Substitutions in a minibinder against a Pleosporales hypersensitive response-inducing protein

The target was a hypersensitive response-inducing protein from Pleosporales.

Target sequence: MFAKSTILNLVAATAFAAPTPDNALTKDATPYVFSVSRFSSVCTAATCYYGFNVSATEGPSGEPSFTATGCGGSSVDPFKPCSTIGIDVPGNVETKEENLGRDVGANVFVKLSWRKDNIAYTLTGNQTVQHTGIDKEPFDFVITPKTITAVPDKA

Starting binder sequence: DNREIIAKMSIEELQKFEPYLPPEDRELFRKLLRKRKKIIEEDPNYEDNPEFIRIRNVIIVILVNVLDDMERQQRRAA

The two are predicted to dock like this:
């Protein structure tokens, strides 16, 4: 009969995990988009007169939900705030239209700004669509945001 | 304010501006006036009609520039 001798070494193993890319794990999130409704734009020799509403649901990275109505103005105007903005954080919604001409259309911009946890965020997107003129019905489309900034607030 | 003046004009008063418009705007302007007339005739509450409001605002955009140019020319001639 052989006697079995067992030495129990209890060594705390430190798991040293190398960093791995997580690209495959990010594609299930519902994207954050600006939902534009009732867009119209009528162009004159001088400018285009445009209007729409825009909204978003809360995004996967904590982008806020909002509703904005009475977005509009002249295509020669800079970014302008919408007339009424419902958002649960300190924030603003500004819009503009760039007239790209009859053959290309209206480049519609939405800029969302908000503040949370002492960080000032902006999120901007644009989409080119057709001008309605006076004859086409106002229509809906989606803008996928392209540019985000996040800047710490100064106290 | 020229915006308020334009908003109160009759179709006959508005039609007098057509020769002074940029050529590009004249056909649009005639169409706007026809649509405006039709809405007024068909909708007893036309002042609250969103299409009427849009048409009126485009007419104002067209005519404000014309009136501002006329006022500038009068000041230079004086």
């Amino acid at each position: 009969m052989f006697a079995k001798s067992t030495i129990l070494n209890l060594v705390a193993a430190t798991a040293f995990a190398a960093p791995t890319p997580d690209n495959a794990l990010t594609k299930d999130a519902t994207p954050y988009v600006f939902s534009v409704s009732r867009f119209s734009s009528v162009c004159t020799a001088a400018t285009c007169y445009y209007g729409f509403n825009v909204s978003a649901t809360e995004g996967p990275s904590g982008e806020p939900s909002f509703t904005a109505t009475g977005c509009g103005g002249s295509s020669v105007d800079p970014f302008k705030p919408c007339s009424t903005i419902g958002i649960d954080v300190p924030g603003n919604v500004e819009t503009k239209e760039e007239n790209l001409g009859r053959d290309v259309g209206a480049n519609v911009f939405v800029k969302l700004s908000w503040r949370k946890d002492n960080i000032a965020y902006t999120l901007t997107g644009n989409q080119t669509v057709q001008h309605t003129g006076i004859d086409k019905e106002p229509f809906d489309f989606v803008i996928t945001p392209k540019t985000i900034t996040a800047v710490p607030d100064k106290a | 304010d020229n915006r308020e003046i334009i908003a109160k004009m009759s179709i006959e008063e508005l039609q007098k501006f057509e020769p002074y418009l940029p050529p590009e705007d004249r056909e649009l302007f005639r169409k706007l006036l026809r649509k405006r007339k039709k809405i007024i005739e068909e909708d007893p509450n036309y002042e609250d009609n969103p299409e009427f409001i849009r048409i009126r605002n485009v007419i104002i955009v067209i005519l404000v520039n014309v009136l501002d140019d006329m006022e500038r020319q009068q000041r230079r001639a004086a």

All structures and binding effects described here are model predictions, and experiments might show something different.

The first round made R26V in the binder's helix 3, where Arg26 had no lasting contact with the target. Applied to this binder, R26V was predicted to be beneficial for binding, and the variant became the baseline, the design to build on and compare against. Val26 made no lasting contact either. The binder's Asn65 gained contact with target Ala46 and its Glu24 lost contact with target Ala45, but these shifts did not clearly explain the gain.

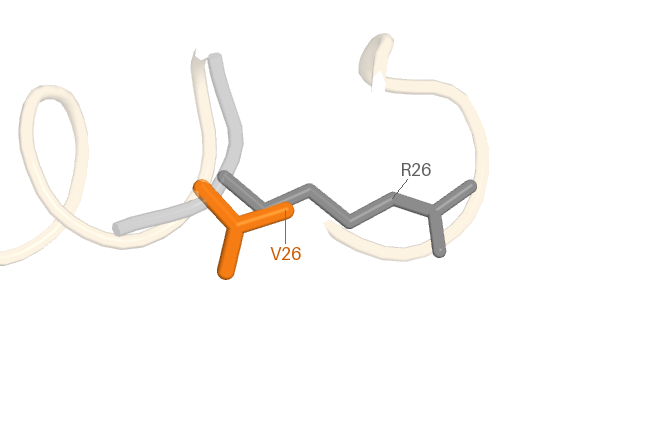
R26V, with no target residue near enough to draw; in the close-ups, old side chains are gray, new ones orange and target residues blue. Only one of the repeated predictions is pictured each time, with dashes for its possible hydrogen bonds; the text follows the consensus of the predictions, so the two can differ.

Round 2 tried K31Y/L32H in helix 3. Both original residues lay against the target's loop residue Ile134, and Lys31 formed a salt bridge with target Asp135. The variant performed far worse than the baseline in the predictions and was dropped. It could not be placed reliably on the target. Losing a positive charge and putting a polar ring beside Ile134 could both have contributed.

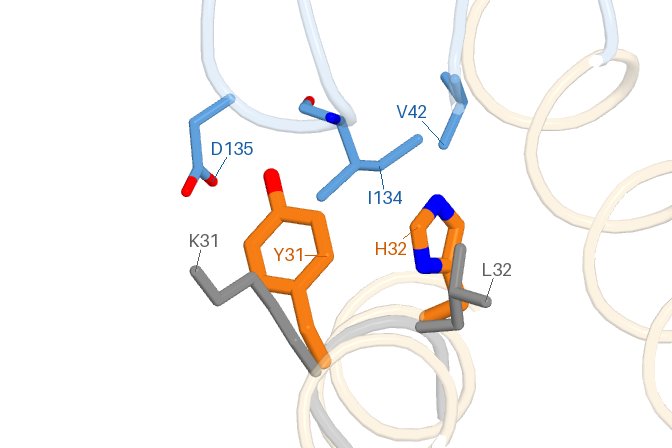
K31Y/L32H, laid onto the earlier pose, with target Val42, Ile134 and Asp135.

Round 3 changed Lys31 alone, with K31Q, again at the contact with target Ile134 and Asp135. The result was likely a poorer binder than the baseline and was not kept. Gln31 still touched Ile134, but a neutral amide cannot form a salt bridge. Since the nonpolar contact survived, the loss pointed to the value of a positive charge beside Asp135.

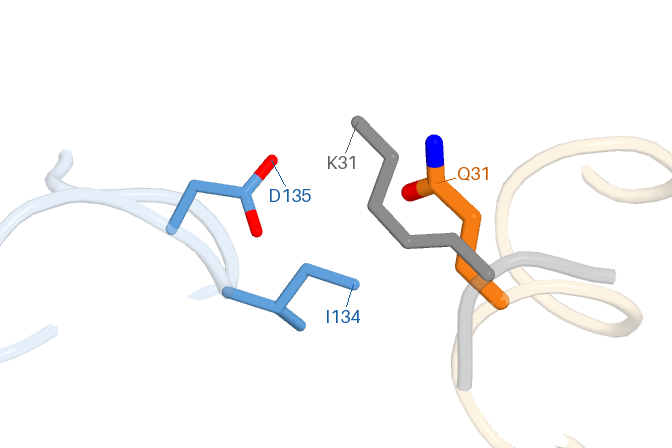
K31Q with target Ile134 and Asp135.

Round 4 combined P22V/P50E. Pro22, in a binder loop, rested against target Ala45, while Pro50 in helix 4 had no regular partner on the target. The pair was predicted to be beneficial for binding and entered the baseline. Val22 only grazed Ala45, Glu50 formed a salt bridge with target Arg38, and the binder's Leu28 gained contact with target Thr44. The new charge pair was a plausible cause, though neither substitution was tested alone.

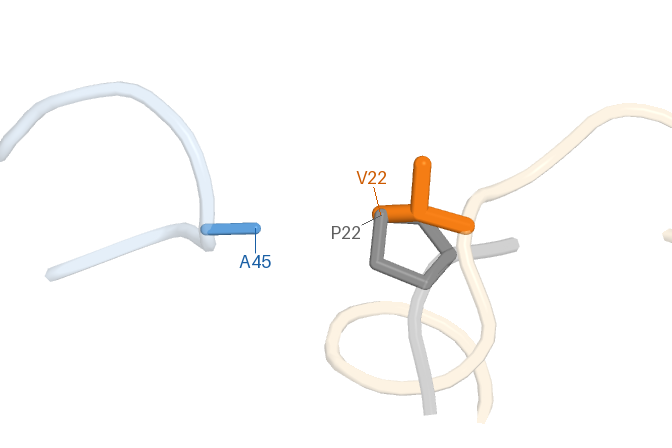
P22V with target Ala45.

Round 5 tested E24R/R54S. Glu24 in helix 3 brushed target Ala45, and Arg54 in helix 4 lightly touched target Ser40, Tyr49 and Pro138. In the predictions, this variant performed far worse than the baseline, which stayed as it was. No dependable binding pose emerged. Arg24 might have been repelled by target Arg102, or serine might have been too short to stand in for Arg54.

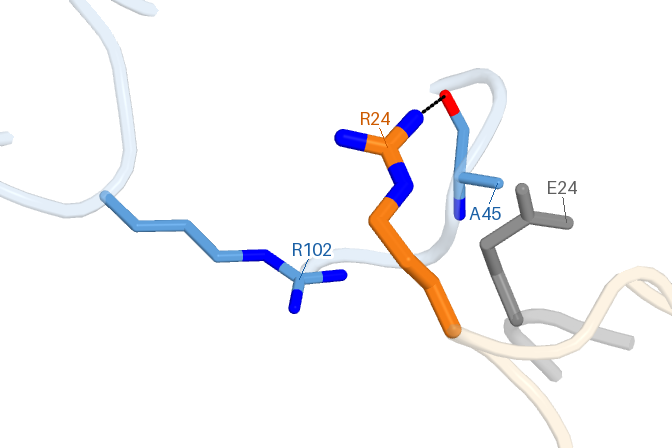
E24R with target Ala45 and Arg102.

Round 6 made E4G/V61L. Glu4 in helix 1 was not part of the interface, whereas Val61 in helix 4 sat against Tyr49 on a target strand. This was likely a better binder and became the baseline. Gly4 remained uninvolved, and Leu61 kept the Tyr49 contact. The binder's Arg54 settled against target Ser40 and Tyr49, and its Asp25 gained a salt bridge with target Arg102. The longer leucine may have fitted the aromatic ring better, but its effect could not be separated from that of E4G.

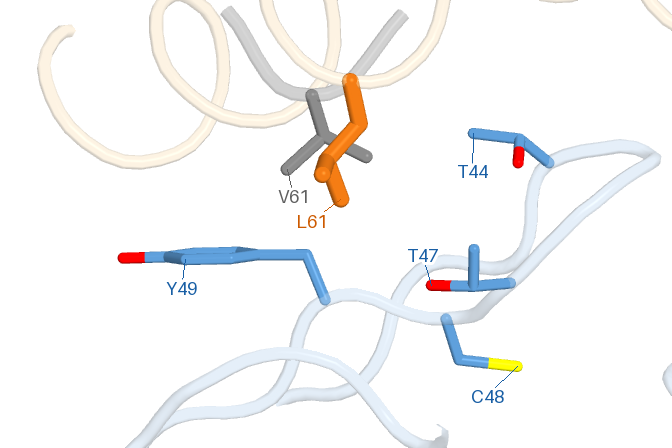
V61L with target Thr44, Thr47, Cys48 and Tyr49.

Round 7 reversed a charge in helix 2 with K16E, where Lys16 had no persistent target contact. The substitution was predicted to be neutral for binding and was not adopted. Glu16 also stayed out of the interface. The salt bridge from binder Asp25 to target Arg102 disappeared, which suggested that it contributed little.

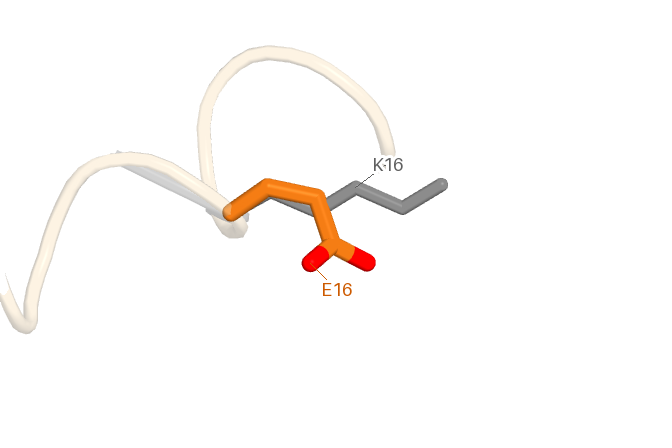
K16E, with no target residue near enough to draw.

Round 8 introduced L32F/V58F. Leu32 touched target Ile134, and Val58 in helix 4 lay against the target's strand residues Val42 and Tyr49. The variant's computed performance was far worse than the baseline's, and it was discarded. Its position on the target was too uncertain to assign contacts. Phenylalanine preserved the nonpolar character of both sites, so bulk or shape at one or both was the likelier problem.

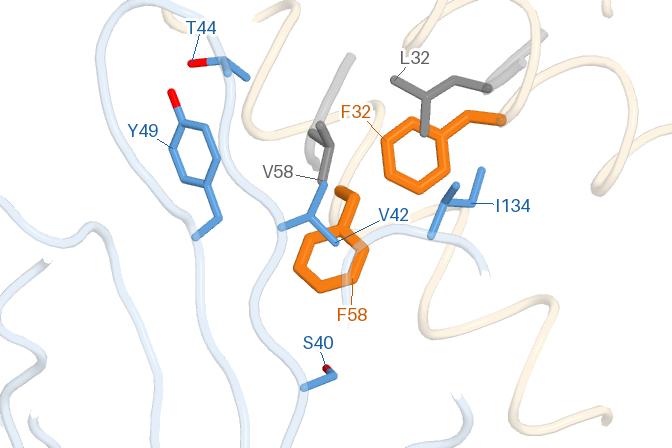
L32F/V58F with target Ser40, Val42, Thr44, Tyr49 and Ile134.

Round 9 paired E50D/V58W, changing the binder's partner for target Arg38 and its valine against target Val42 and Tyr49. This was likely a much poorer binder, and the baseline stood. Asp50 kept the salt bridge. Trp58 touched target Ser40, Val42 and Ile134 but not Tyr49. The binder's Arg54 left Ser40 and Tyr49 and came near the like charge of Arg38. The large indole probably disrupted the local fit, although the shorter acid might have shared the blame.

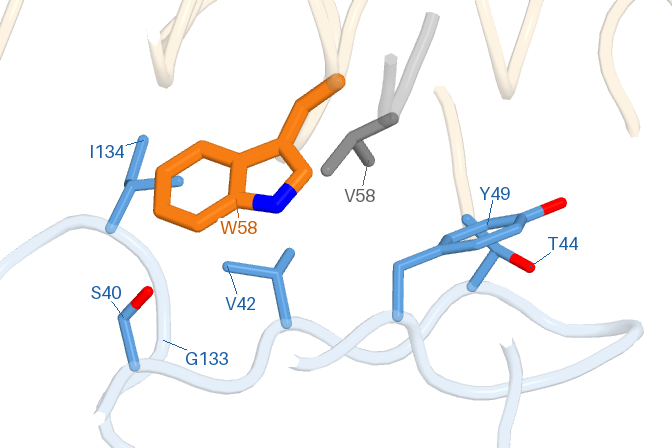
V58W with target Ser40, Val42, Thr44, Tyr49, Gly133 and Ile134.

Round 10 tried L28F/V58N. Leu28 in helix 3 contacted target Thr44 and Ile134, and Val58 contacted target Val42 and Tyr49. The pair was predicted to be strongly detrimental to binding and was set aside. The binder shifted on the target, with Phe28 adding a Val42 contact and Asn58 losing Tyr49. Binder Asp25 gave up its hydrogen bond to the backbone of target Ala45 for bonds to Thr44 and Tyr49. These new bonds apparently did not offset a bulkier ring and a polar amide in a largely nonpolar patch.

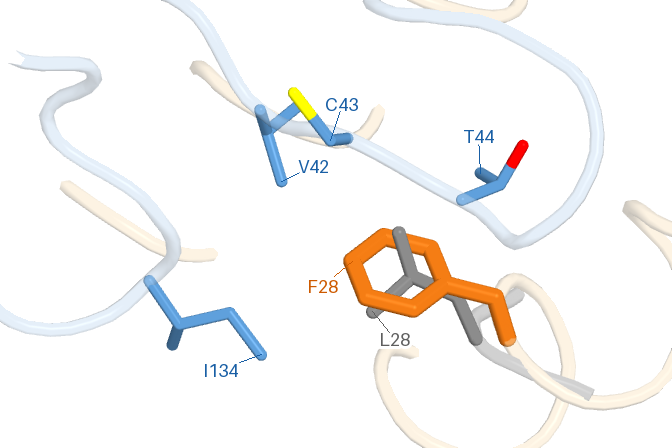
L28F, with the old binder laid onto the new pose, and target Val42, Cys43, Thr44 and Ile134.

Round 11 made K8R in helix 1, where Lys8 did not regularly meet the target. The modelled variant performed on par with the baseline and was not retained. Arg8 kept the same charge and likewise found no partner. Once again, the bridge from binder Asp25 to target Arg102 vanished at no evident cost.

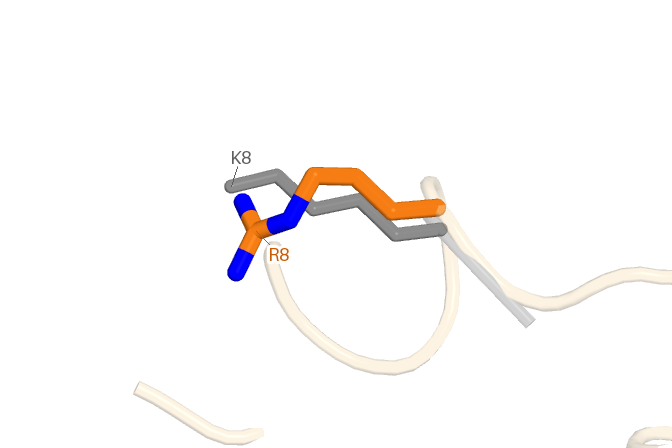
K8R, with no target residue near enough to draw.

Round 12 tested R54E, replacing an arginine that lay along target Ser40, Val42 and Tyr49. It was likely a poorer binder than the baseline and went no further. Glu54 still touched Val42 and Tyr49 and formed a hydrogen bond with Ser40. The binder's Lys35, however, traded its salt bridge with target Asp135 for a hydrogen bond to the backbone of Ile134. Arginine's length or charge may have helped to hold this region in place.

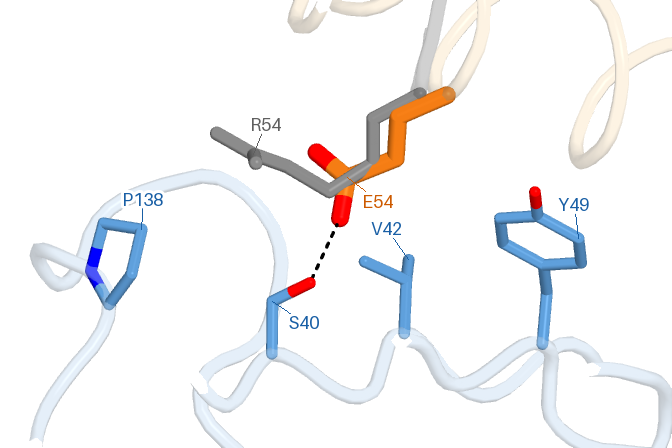
R54E with target Ser40, Val42, Tyr49 and Pro138.

Round 13 combined L32I/E50K. Leu32 leaned on target Ile134, and Glu50 paired with target Arg38. Together the substitutions were predicted to be very detrimental to binding, so neither was kept. Ile32 preserved its contact, while Lys50 had no stable partner and binder Arg54 lost target Ser40. Replacing an attraction to Arg38 with a like charge was the most obvious explanation, though a cost from isoleucine's different branching remained possible.

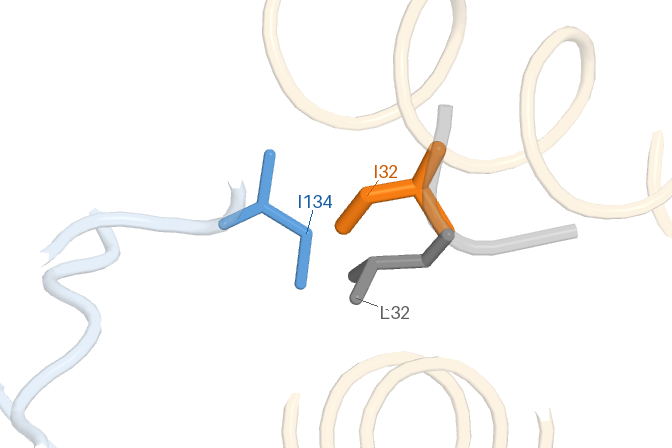
L32I with target Ile134.

Round 14 made L28I/V58T, at the leucine touching target Thr44 and Ile134 and the valine touching target Val42 and Tyr49. Predicted performance fell far below the baseline, which was retained. Ile28 held only Ile134 and Thr58 only Val42. Binder Arg54 gained hydrogen bonds to target Ser40 and the Arg38 backbone, but binder Lys35 lost its bridge to target Asp135. Even at nearly constant size, altered branching or an added hydroxyl seemed enough to loosen this patch.

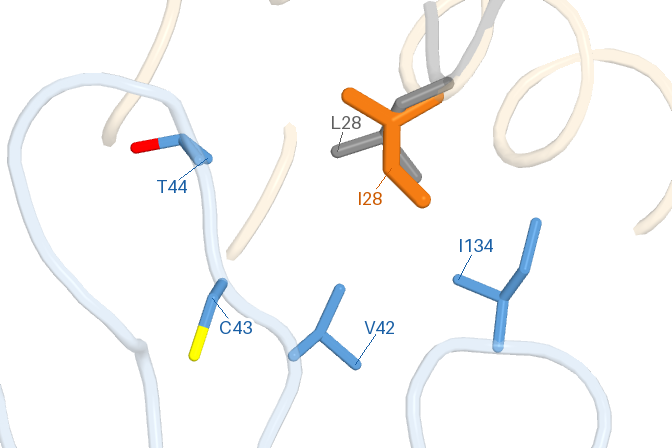
L28I with target Val42, Cys43, Thr44 and Ile134.

Round 15 placed acids in helix 4 with L61E/N65D. Leu61 rested on target Tyr49, and Asn65 just reached target Ala46. The variant was likely a far poorer binder and was rejected. Glu61 still met Tyr49, and Asp65 skimmed Ala46 and Tyr49, but binder Arg54 lost Tyr49 and the bridge from binder Lys35 to target Asp135 broke. Charged groups are costly to shield from water, and these found no compensating positive partner.

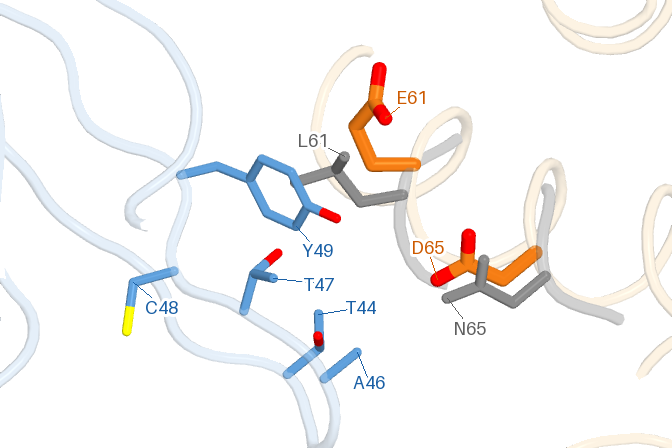
L61E/N65D with target Thr44, Ala46, Thr47, Cys48 and Tyr49.

Round 16 tried L28N/R54A. Leu28 spanned target Thr44 and Ile134, while Arg54 covered target Ser40, Val42 and Tyr49. The pair was predicted to harm binding severely and was not carried forward. No reliable arrangement of the complex was found. Making position 28 polar and cutting position 54 to a methyl group probably removed nonpolar contact from both binding helices, in unknown shares.

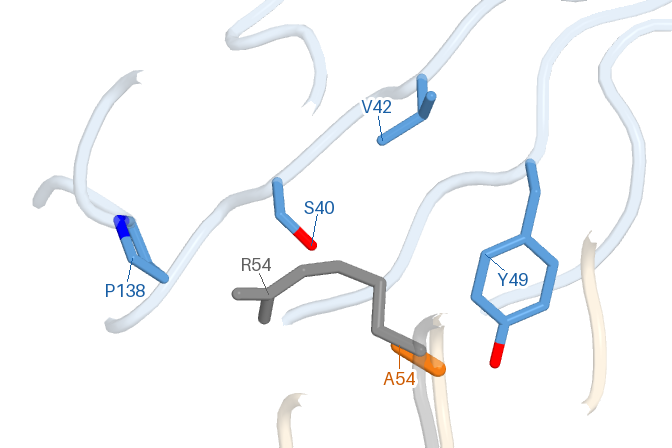
R54A, with the variant laid onto the earlier pose, and target Ser40, Val42, Tyr49 and Pro138.

Round 17 introduced N57G/N65P in helix 4. Asn57 lay against target Tyr49 and formed a hydrogen bond with it, and Asn65 had marginal contact with target Ala46. The variant performed better in the predictions and became the baseline. Gly57 scarcely met Tyr49, Pro65 had no lasting contact, and binder Leu61 newly reached target Ser74. Glycine and proline usually destabilize helices, and the contacts did not fully explain the gain. One or both may have let the helix settle differently against the target.

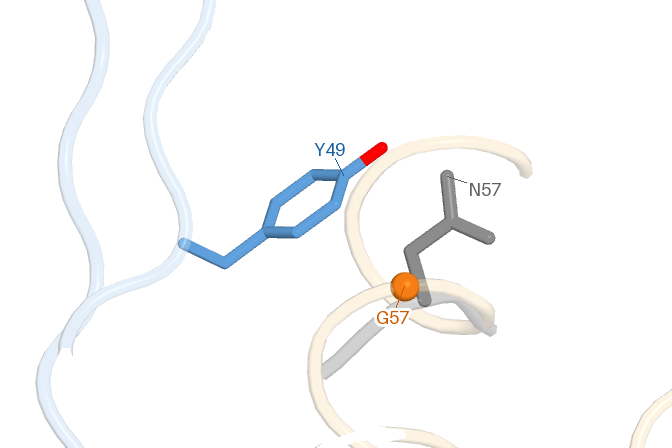
N57G with target Tyr49.

Round 18 made D69R farther along helix 4, where Asp69 had no sustained target contact. The variant was likely on par with the baseline and was not adopted. Arg69 stayed clear of the target too, which probably explained why the charge reversal mattered so little.

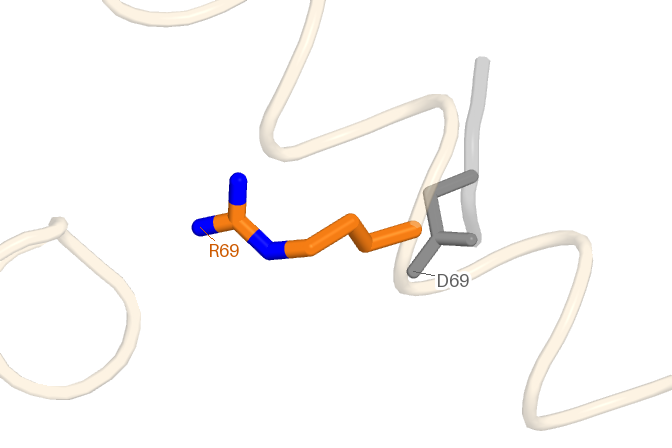
D69R, with no target residue near enough to draw.

The best design was therefore the baseline from round 17, carrying E4G/P22V/R26V/P50E/N57G/V61L/N65P. It was predicted to bind far better than the starting design, and its interface was modelled with confidence.

Final binder sequence: DNRGIIAKMSIEELQKFEPYLVPEDVELFRKLLRKRKKIIEEDPNYEDNEEFIRIRGVIILILVPVLDDMERQQRRAA

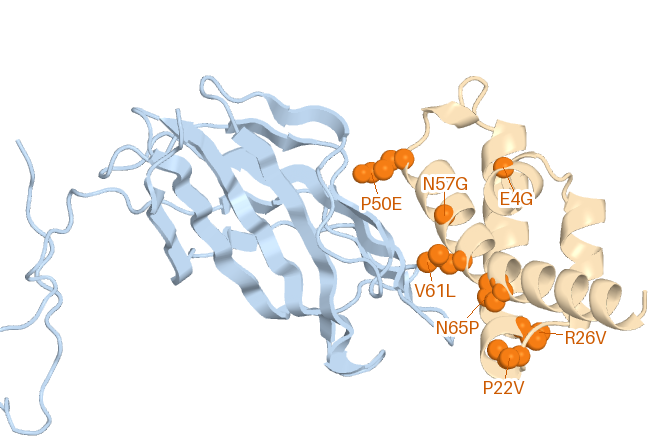
The final complex, with the target pale blue, the binder pale orange and the side chains that differ from the start shown as orange spheres.

For this target, the predictions favored aliphatic side chains of moderate size at the center of the interface. In the best design, the binder's Leu28 met target Val42 and Thr44, Leu32 met Ile134, Val58 met Val42 and Tyr49, Leu61 met Tyr49 and Ser74, and Ile62, which was never varied, met Thr44. Every variant that changed position 28, 32 or 58 was predicted to be far worse, although each carried two substitutions.

Around that center, the predictions favored complementary charges: binder Lys31 and Lys35 beside target Asp135, and binder Glu50 opposite target Arg38. They also preferred the long arginine at binder position 54, lying across target Ser40, Val42 and Tyr49. Binder Asp25 kept its hydrogen bond to the backbone of target Ala45, whereas its bridge to target Arg102 and the hydrogen bond from binder Asn57 to target Tyr49 appeared dispensable. Binder positions 8, 16 and 69 tolerated the changes tried.

The clearest things to avoid, on these predictions, were removing the positive charge at binder position 31 and reversing it at 54. The paired substitutions also argued against aromatic, polar or differently branched replacements at 28, 32 and 58, a positive charge at 50, very short side chains at 54, and acids at 61 and 65.